# Supplementary Note: Sequence Changes in a Minibinder Against a DUF4412 Domain-Containing Protein

## Starting design

The target was a DUF4412 domain-containing protein from Pseudomonadota, and the binder was a 67-residue helical minibinder. Nothing described here was measured: the structures and the effects on binding are all computed predictions.

Target sequence: MFKQLATMAILFFAQAAYAEWIFVNKVDEFTDKQVRYAAYSDAEHRVQLSYEGKAVWVFISRKKIGTIEPNGLIEIRVDKNKPRVIDPVKSKQLEKLLGQSTFQWEPATVGFLLWHGAEEEGCGYIGELLQGQELKVRYQISSLERDTFSASLVGAKQIIVNGLGLTKCGQ

Starting binder sequence: DEAKKRRVFERLKKEFAEGPTRKSKKEVLKEVLELAESVDPSSSFAEALKDFILRAVVNLDFDDVLD

A model of the two together, with the target as the first chain:
Amino acid sequence: MFKQLATMAILFFAQAAYAEWIFVNKVDEFTDKQVRYAAYSDAEHRVQLSYEGKAVWVFISRKKIGTIEPNGLIEIRVDKNKPRVIDPVKSKQLEKLLGQSTFQWEPATVGFLLWHGAEEEGCGYIGELLQGQELKVRYQISSLERDTFSASLVGAKQIIVNGLGLTKCGQ
Amino acid sequence: DEAKKRRVFERLKKEFAEGPTRKSKKEVLKEVLELAESVDPSSSFAEALKDFILRAVVNLDFDDVLD
């Protein structure tokens, strides 16, 4: 009886261990453009980071049923540092004002501009990601309901450096 | 006169960096936004002004300028 419970627990934990960071660096076969990013994925969520055209974008994907609230706040926090709050309404006001995209929404994925500039000008929130141990994310699935998850940053630094093509930040 | 406006922008960048002794950072950003509205929107100068605003809001989390 005890050995059967231990066996089931081992198999159960093995399934739950599919949370990981990876990086991608490839050429898109249809556009011939370089595709480079770092991504965290677990059974329920994905976080993708990219750095292109001096723009760091974050995409958060929900694998669970239900849709992400289009105008709901998105909150990210590294360890116990100051949280960053993304308000889609303000992001769209900024986009209209400046004539460039700062936010994207799809039913299962939100994207937002996290940082803009060359690495020589500073690392911004990327520096916190490279030095931190845990990224917490909270987002809305309705006007009254939120979902929260954590992505471990332990061992992720080099993956993020490689996936974003960083040459100064994290060195 | 664009030359005069570029000198105003250099002053505003300096005031933003120095912190709130006479004006708040939000007030300085609103002045940069007003300056951007006074120039040719297709010009490289307008792009520089808008890039400064974008970086302040996105990189430094000064979205209060949008209120």

In the model, the third binder helix lay at the center of the interface. Its Lys50, Ile53 and Leu54 met target Leu98, and Leu54 also reached target Leu113 and His116. Asp51 hydrogen-bonded to target His116, and Arg55 formed a salt bridge with target Glu121. Val57 touched target Leu94. Val58 sat against target Leu113, Leu114 and Trp115, while its backbone hydrogen-bonded to target Arg84. Asn59 contacted target Trp115 and His116, and its side chain hydrogen-bonded to the His116 backbone.

Around this core, binder Leu33 on helix 2 touched target Leu97, and Asp61 paired with target Arg84. Near the C-terminus, Asp63 and Asp67 formed salt bridges with target Lys90, and Leu66 lay against target Lys90 and Leu94.

## 1. L33R, I53M, L54A and L66A

This candidate carried four mutations at nonpolar contacts. Leu33 had touched target Leu97; Ile53, target Leu98; Leu54, target Leu98, Leu113 and His116; and Leu66, target Lys90 and Leu94.

The candidate was predicted to bind far more weakly, and the working design stayed unchanged. The model could not place the complex with confidence, so no new contacts could be read. Loss of nonpolar surface, with a charge introduced at position 33, may have contributed.

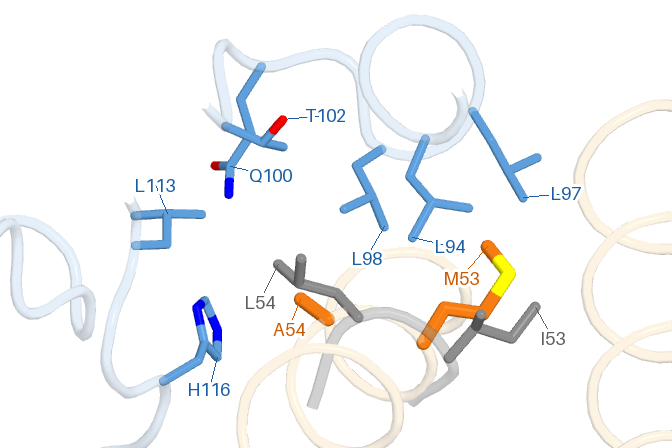
Close-up of L54A and I53M, with the old side chains in gray, the new ones in orange and target residues including Leu97, Leu98, Leu113 and His116 in blue. Throughout, dashed lines are the polar contacts of just the one model drawn; the text goes by what most predictions agree on, which may be fewer bonds.

## 2. L54Q, R55K, V58I and D64I

Leu54 had met target Leu98, Leu113 and His116, and Arg55 had paired with target Glu121. Val58 had covered target Leu113, Leu114 and Trp115, whereas Asp64 had only grazed target Lys90.

Predicted affinity decreased, and none of the mutations was kept. Gln54 gained a hydrogen bond to target Gln100 but lost Leu113. Lys55 kept the salt bridge, and Ile58 kept all of Val58's contacts. Elsewhere, Leu66 and Asp67 lost their contacts with target Lys90. A polar side chain in place of Leu54 may have been costly, though the mutations were not separated.

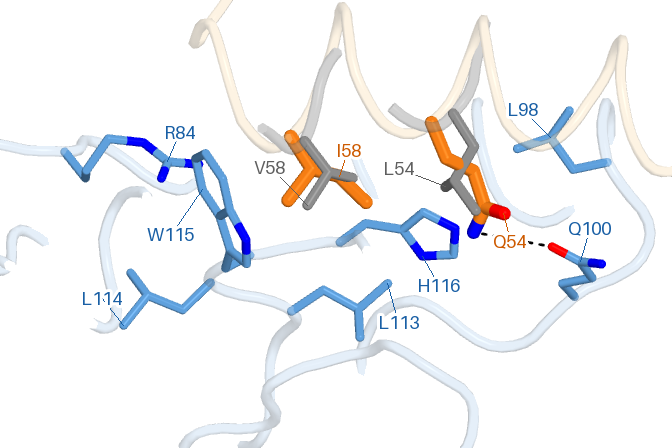
Close-up of V58I and L54Q, with target Arg84, Leu98, Gln100, Leu113, Leu114, Trp115 and His116 drawn.

## 3. V57E, V58M, L66V and D67Q

Here Val57 had touched target Leu94, and Val58 had lain against target Leu113, Leu114 and Trp115. Leu66 had met target Lys90 and Leu94, and Asp67 had formed a salt bridge with Lys90.

By the model, this candidate was much less likely to bind, so the working design was retained. Its placement was too uncertain to assign contacts. One plausible cost was the negative charge of Glu57 in place of a nonpolar side chain beside target Leu94.

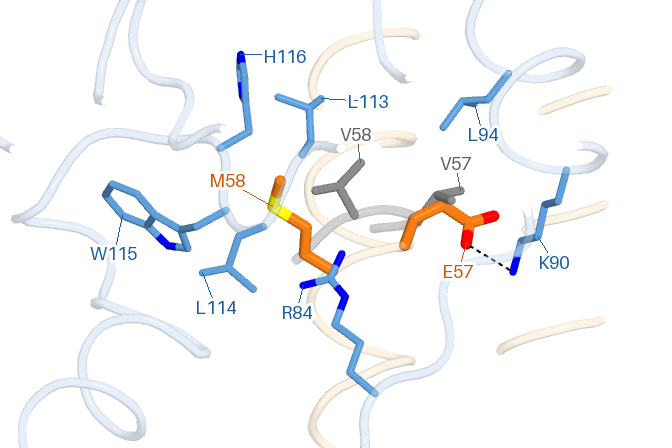
Close-up of V58M and V57E, with target Arg84, Lys90, Leu94, Leu113, Leu114, Trp115 and His116 drawn.

## 4. I53F, L54M, D63K and D67L

Ile53 and Leu54 had both contacted target Leu98, with Leu54 also reaching Leu113 and His116. Asp63 and Asp67 had each formed a salt bridge with target Lys90.

The combination was predicted to be strongly deleterious and was set aside. Phe53 moved to target Leu97, and Met54 touched Leu98, Gln100 and His116. Lys63 and Leu67 still touched Lys90, but both salt bridges were gone, as was the one between binder Asp61 and target Arg84. Placing Lys63 beside the like-charged Lys90 was probably unfavorable.

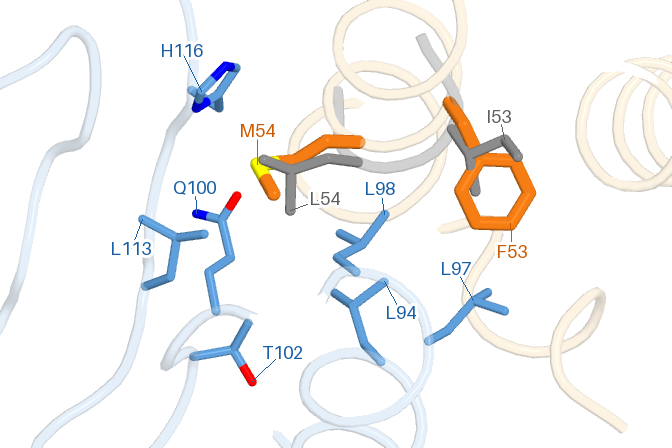
Close-up of L54M and I53F, with target Leu94, Leu97, Leu98, Gln100, Thr102, Leu113 and His116 drawn.

## 5. V58A, D64Y, L66N and D67A

Val58 had covered target Leu113, Leu114 and Trp115, and Leu66 had touched target Lys90 and Leu94. Asp67 had paired with Lys90, which Asp64 had only grazed.

Predicted affinity decreased sharply, leaving the working design in place. Ala58 kept its backbone hydrogen bond to Arg84 but lost contact with Leu114. Tyr64, Asn66 and Ala67 made no lasting target contacts. The smaller residue 58 and the loss of nonpolar and charged contacts near the C-terminus together offer a plausible explanation.

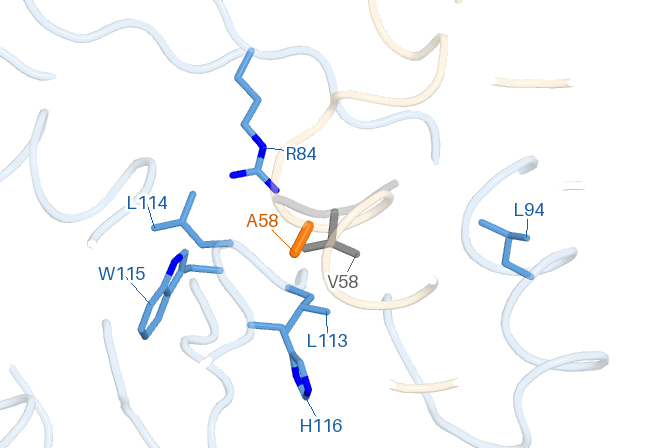
Close-up of V58A, with target Arg84, Leu94, Leu113, Leu114, Trp115 and His116 drawn.

## 6. L54F, D61T, D63N and D67E

Leu54 had met target Leu98, Leu113 and His116. The three aspartates had supplied salt bridges, Asp61 to target Arg84 and Asp63 and Asp67 to target Lys90.

This candidate was predicted to bind much more weakly, and its mutations were dropped. No reliable arrangement emerged from the model. Removing negative charge at positions 61 and 63, opposite basic target residues, may have hurt; D67E preserved the charge, and its own effect remained unknown.

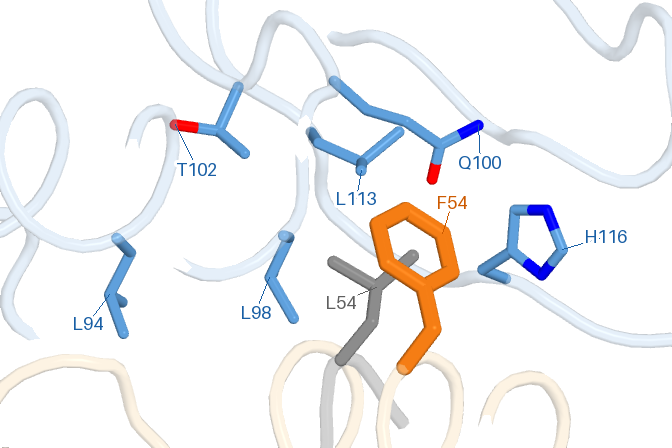
Close-up of L54F, with target Leu94, Leu98, Gln100, Thr102, Leu113 and His116 drawn.

## 7. L66F

A single mutation was made on helix 4, where Leu66 had touched target Lys90 and Leu94.

The candidate was predicted to bind more tightly, and L66F was carried forward into the working design. Phe66 kept both contacts and added target Gln93, although Asp63 lost its salt bridge with Lys90. The larger, aromatic side chain probably covered more of this surface.

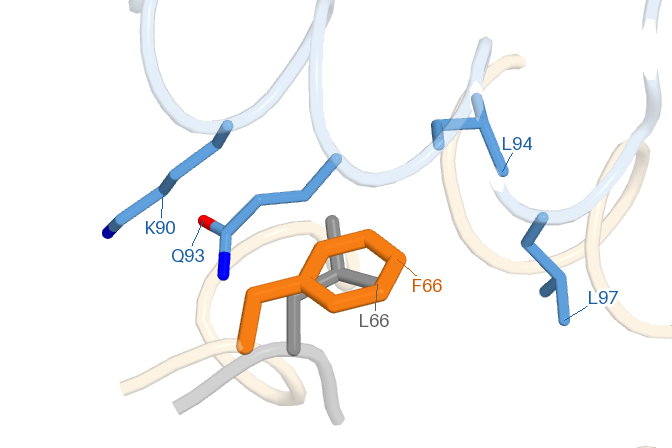
Close-up of L66F, with target Lys90, Gln93, Leu94 and Leu97 drawn.

## 8. V8T

Val8, on helix 1, had made no lasting contact with the target.

Even so, the mutation was predicted to be highly deleterious, and Val8 was kept. Thr8 did not touch the target either. Binder Asp61 lost its side-chain packing against target Arg84, but the contacts do not explain so large an effect.

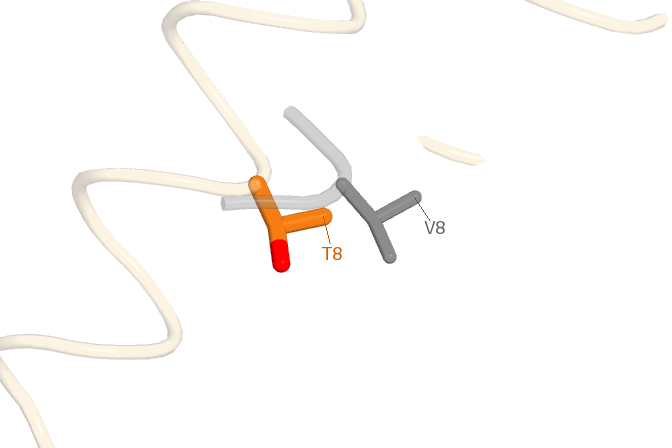
Close-up of V8T, with no target residue near enough to be drawn.

## 9. V57W

Val57, on helix 3, had touched target Leu94.

By the model, the tryptophan candidate was far less likely to bind, and the working design kept Val57. Trp57 still met Leu94 and added Lys90, but Phe66 lost Gln93 and Asp61 lost packing against Arg84. The much larger side chain may have disturbed its neighbors.

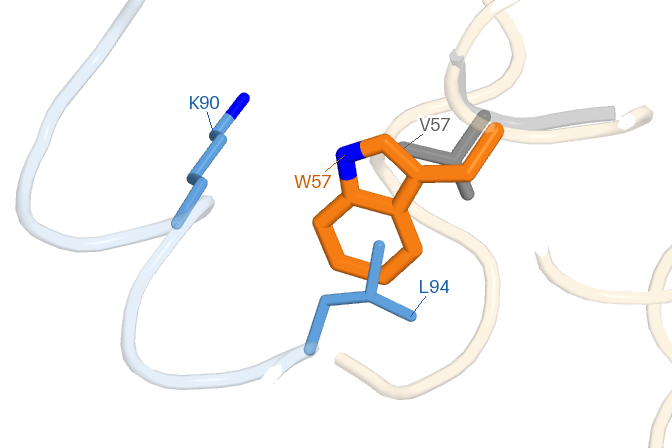
Close-up of V57W, with target Lys90 and Leu94 drawn.

## 10. R55W

Arg55 had contacted target His116 and formed a salt bridge with target Glu121, despite lying near the like-charged target Lys54.

Predicted affinity fell steeply, and Arg55 was retained. Trp55 made only marginal contact with target Trp115, His116 and Glu121. New polar contacts from Lys50 and Asp51 did not rescue the candidate. Loss of the positive charge facing Glu121 was a likely cost.

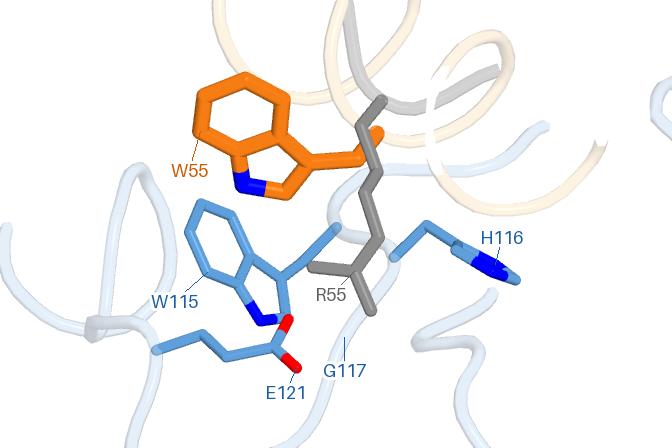
Close-up of R55W, with target Trp115, His116, Gly117 and Glu121 drawn.

## 11. L33S, I53Y, R55Q and N59D

In the working design, Leu33 and Ile53 both touched target Leu97. Arg55 paired with target Glu121, and Asn59 contacted Trp115 and His116, with a side-chain hydrogen bond to the His116 backbone.

The set was predicted to be severely deleterious and was not adopted. Its modelled position was too uncertain for contacts to be compared. R55Q removed the charge that had faced Glu121, which may have contributed, but the four effects could not be separated.

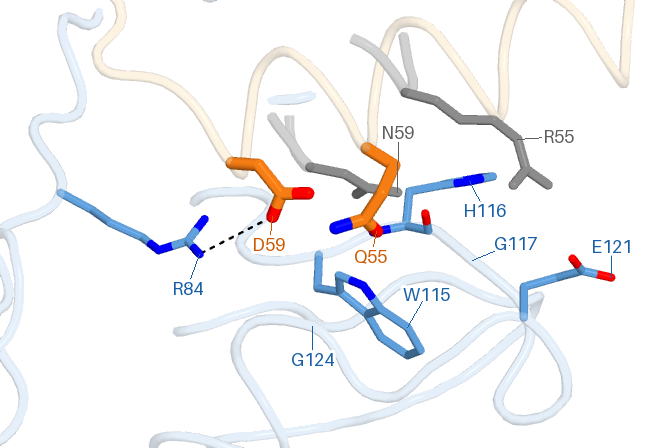
Close-up of R55Q and N59D, with target Arg84, Trp115, His116, Gly117, Glu121 and Gly124 drawn.

## 12. D63L

Asp63 still touched target Lys90, but no longer formed a salt bridge with it in the working design.

Replacing it was predicted to be beneficial, and D63L joined L66F in the working design. Leu63 touched target Ile86, Asp87 and Lys90, while Leu33 lost its contact with Leu97. The larger nonpolar side chain probably gained more from this surface than the unpaired aspartate had.

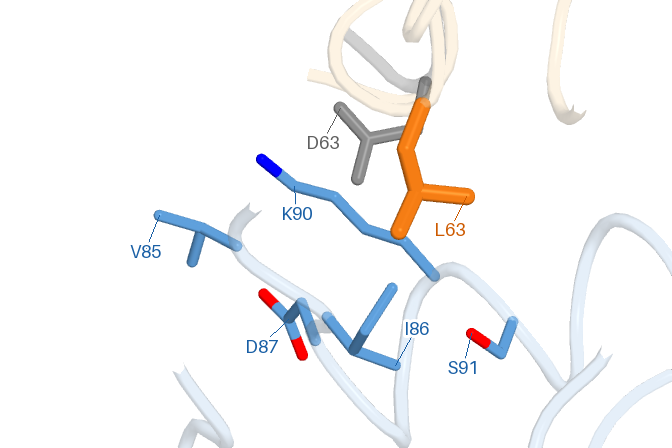
Close-up of D63L, with target Val85, Ile86, Asp87, Lys90 and Ser91 drawn.

## 13. L54F

This candidate tested L54F alone. Leu54 had been in contact with target Leu98 and His116.

It was predicted to bind far more weakly, so Leu54 remained. Phe54 kept both contacts and added Leu113, so the contact list does not account for the loss. The bulkier ring may simply have fitted poorly.

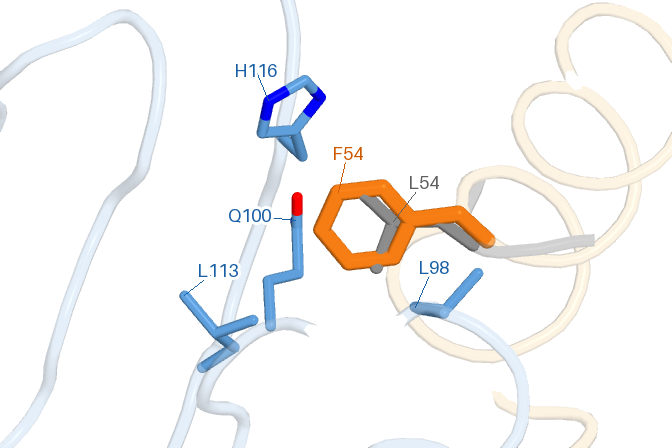
Close-up of L54F, with target Leu98, Gln100, Leu113 and His116 drawn.

## 14. D1G, A46K, D61N and L63S

Asp1 and Ala46 had made no lasting target contacts. Asp61 had paired with target Arg84, and Leu63 had touched Ile86, Asp87 and Lys90.

The model gave this candidate a much lower chance of binding, and all four mutations were discarded. Asn61 only skimmed Arg84 and Val85, and Ser63 kept Lys90 alone. New hydrogen bonds from Lys50, Asp51 and Asn59 did not compensate. Losing the charge at position 61 and nonpolar surface at position 63 probably mattered.

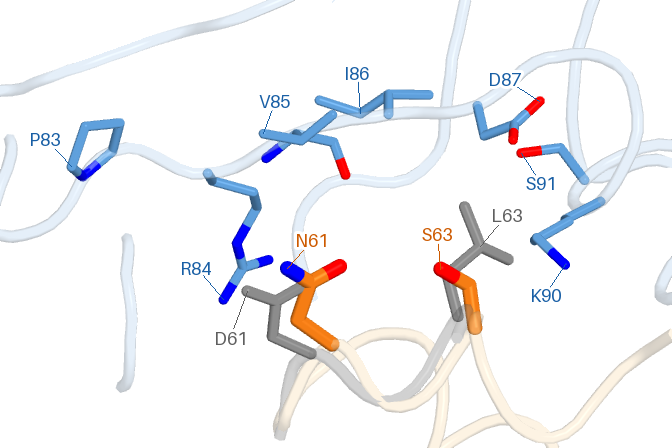
Close-up of L63S and D61N, with target Pro83, Arg84, Val85, Ile86, Asp87, Lys90 and Ser91 drawn.

## 15. L33I, L35I, A36L and D51E

Leu33 had made slight contact with target Leu97, and Asp51 with His116. Leu35 and Ala36 had made no lasting target contacts.

Together, these mutations were predicted to increase affinity, and all four entered the working design. Ile33 and Leu36 both met Leu97, and Glu51 hydrogen-bonded to His116. Ile35 remained away from the target. Added nonpolar surface around Leu97 was a reasonable explanation, but no single mutation could be credited.

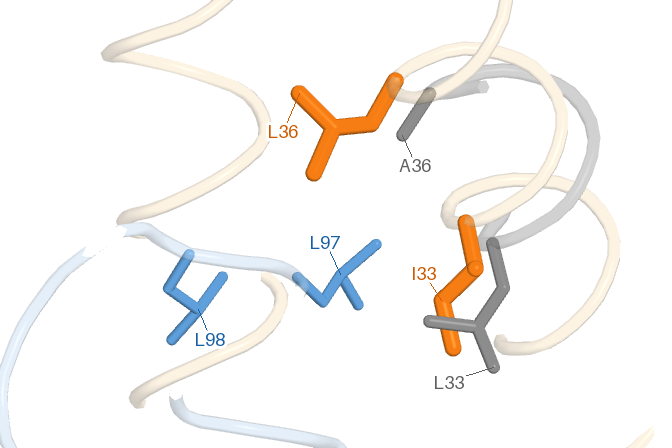
Close-up of L33I and A36L, with target Leu97 and Leu98 drawn.

## 16. I33K, V58I, L63M and F66Y

Ile33 had touched target Leu97, and Val58 had covered Leu113, Leu114 and Trp115. Leu63 had met Asp87 and Lys90, and Phe66 had spanned Lys90, Gln93, Leu94 and Leu97.

A large drop in affinity was predicted, and the working design was left as it was. Lys33 still touched Leu97, and Ile58 kept its predecessor's contacts. Met63 lost Asp87, and Tyr66 lost Lys90 and Leu97. The salt bridge between Asp61 and Arg84 also disappeared. Added polarity at positions 33 and 66 may have contributed.

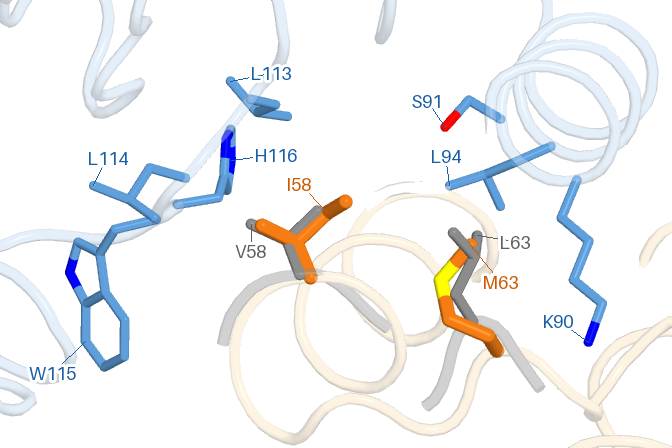
Close-up of V58I and L63M, with target Lys90, Ser91, Leu94, Leu113, Leu114, Trp115 and His116 drawn.

## 17. V57L

Val57 had touched target Leu94.

The leucine candidate was predicted to bind more weakly, and Val57 was kept. Leu57 held the same contact, but Ile53 and Phe66 lost Leu97, and Leu63 lost Asp87. The larger side chain may have shifted its neighbors, despite new contacts elsewhere.

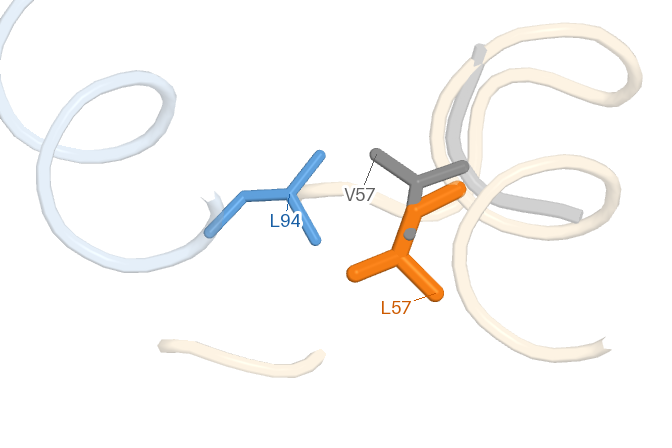
Close-up of V57L, with target Leu94 drawn.

## Final design

The best design carried L33I, L35I, A36L, D51E, D63L and L66F, and was predicted to bind far more tightly than the starting design.

Final binder sequence: DEAKKRRVFERLKKEFAEGPTRKSKKEVLKEVIEILESVDPSSSFAEALKEFILRAVVNLDFLDVFD

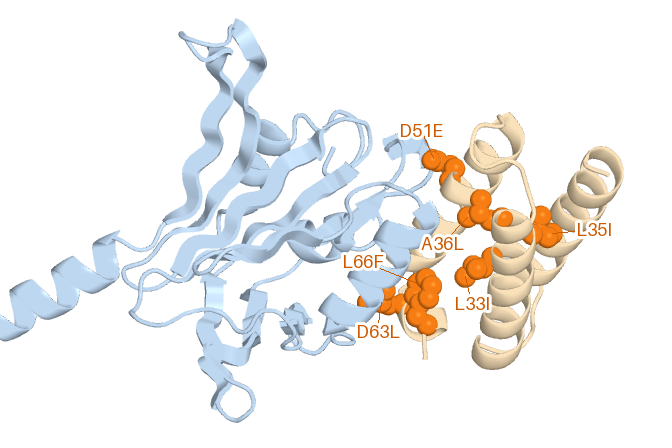
The whole final complex, with the target in pale blue, the binder in pale orange and the side chains that differ from the start as orange spheres.

## What this target wants from a binder

The predictions favored a nonpolar surface over target Leu94, Leu97 and Leu98, flanked by selected polar contacts. At binder position 66, phenylalanine was the clearest choice: it improved on leucine when tested alone. At position 63, leucine likewise improved on aspartate. Smaller or more polar replacements at these two sites appeared only in weaker combinations.

Helix 3 left little room for change. Position 57 favored valine, since both leucine and tryptophan were worse alone. Position 54 favored leucine over phenylalanine; alanine, glutamine and methionine failed only in combinations. Valine at position 58 remained the safest choice, although isoleucine preserved its contacts and was never tested alone. Isoleucine at position 53 also survived every comparison, again without an isolated test.

Near target Leu97, the predictions favored isoleucine at position 33 and leucine at position 36, but as part of a group that also included L35I and D51E. Glutamate at position 51 could reach target His116, though its separate value was unknown.

For charged contacts, Arg55 suited target Glu121, and its replacement by tryptophan was clearly unfavorable. Keeping Asp61 opposite Arg84, Asp67 opposite Lys90 and Asn59 beside His116 was prudent, but their replacements were tested only in groups. The predictions advised against placing positive charge near Lys90, polar groups in the leucine-facing surface, or extra bulk at positions 54 and 57. The V8T result added a final caution: a residue far from the target could still matter, for reasons its contacts did not reveal.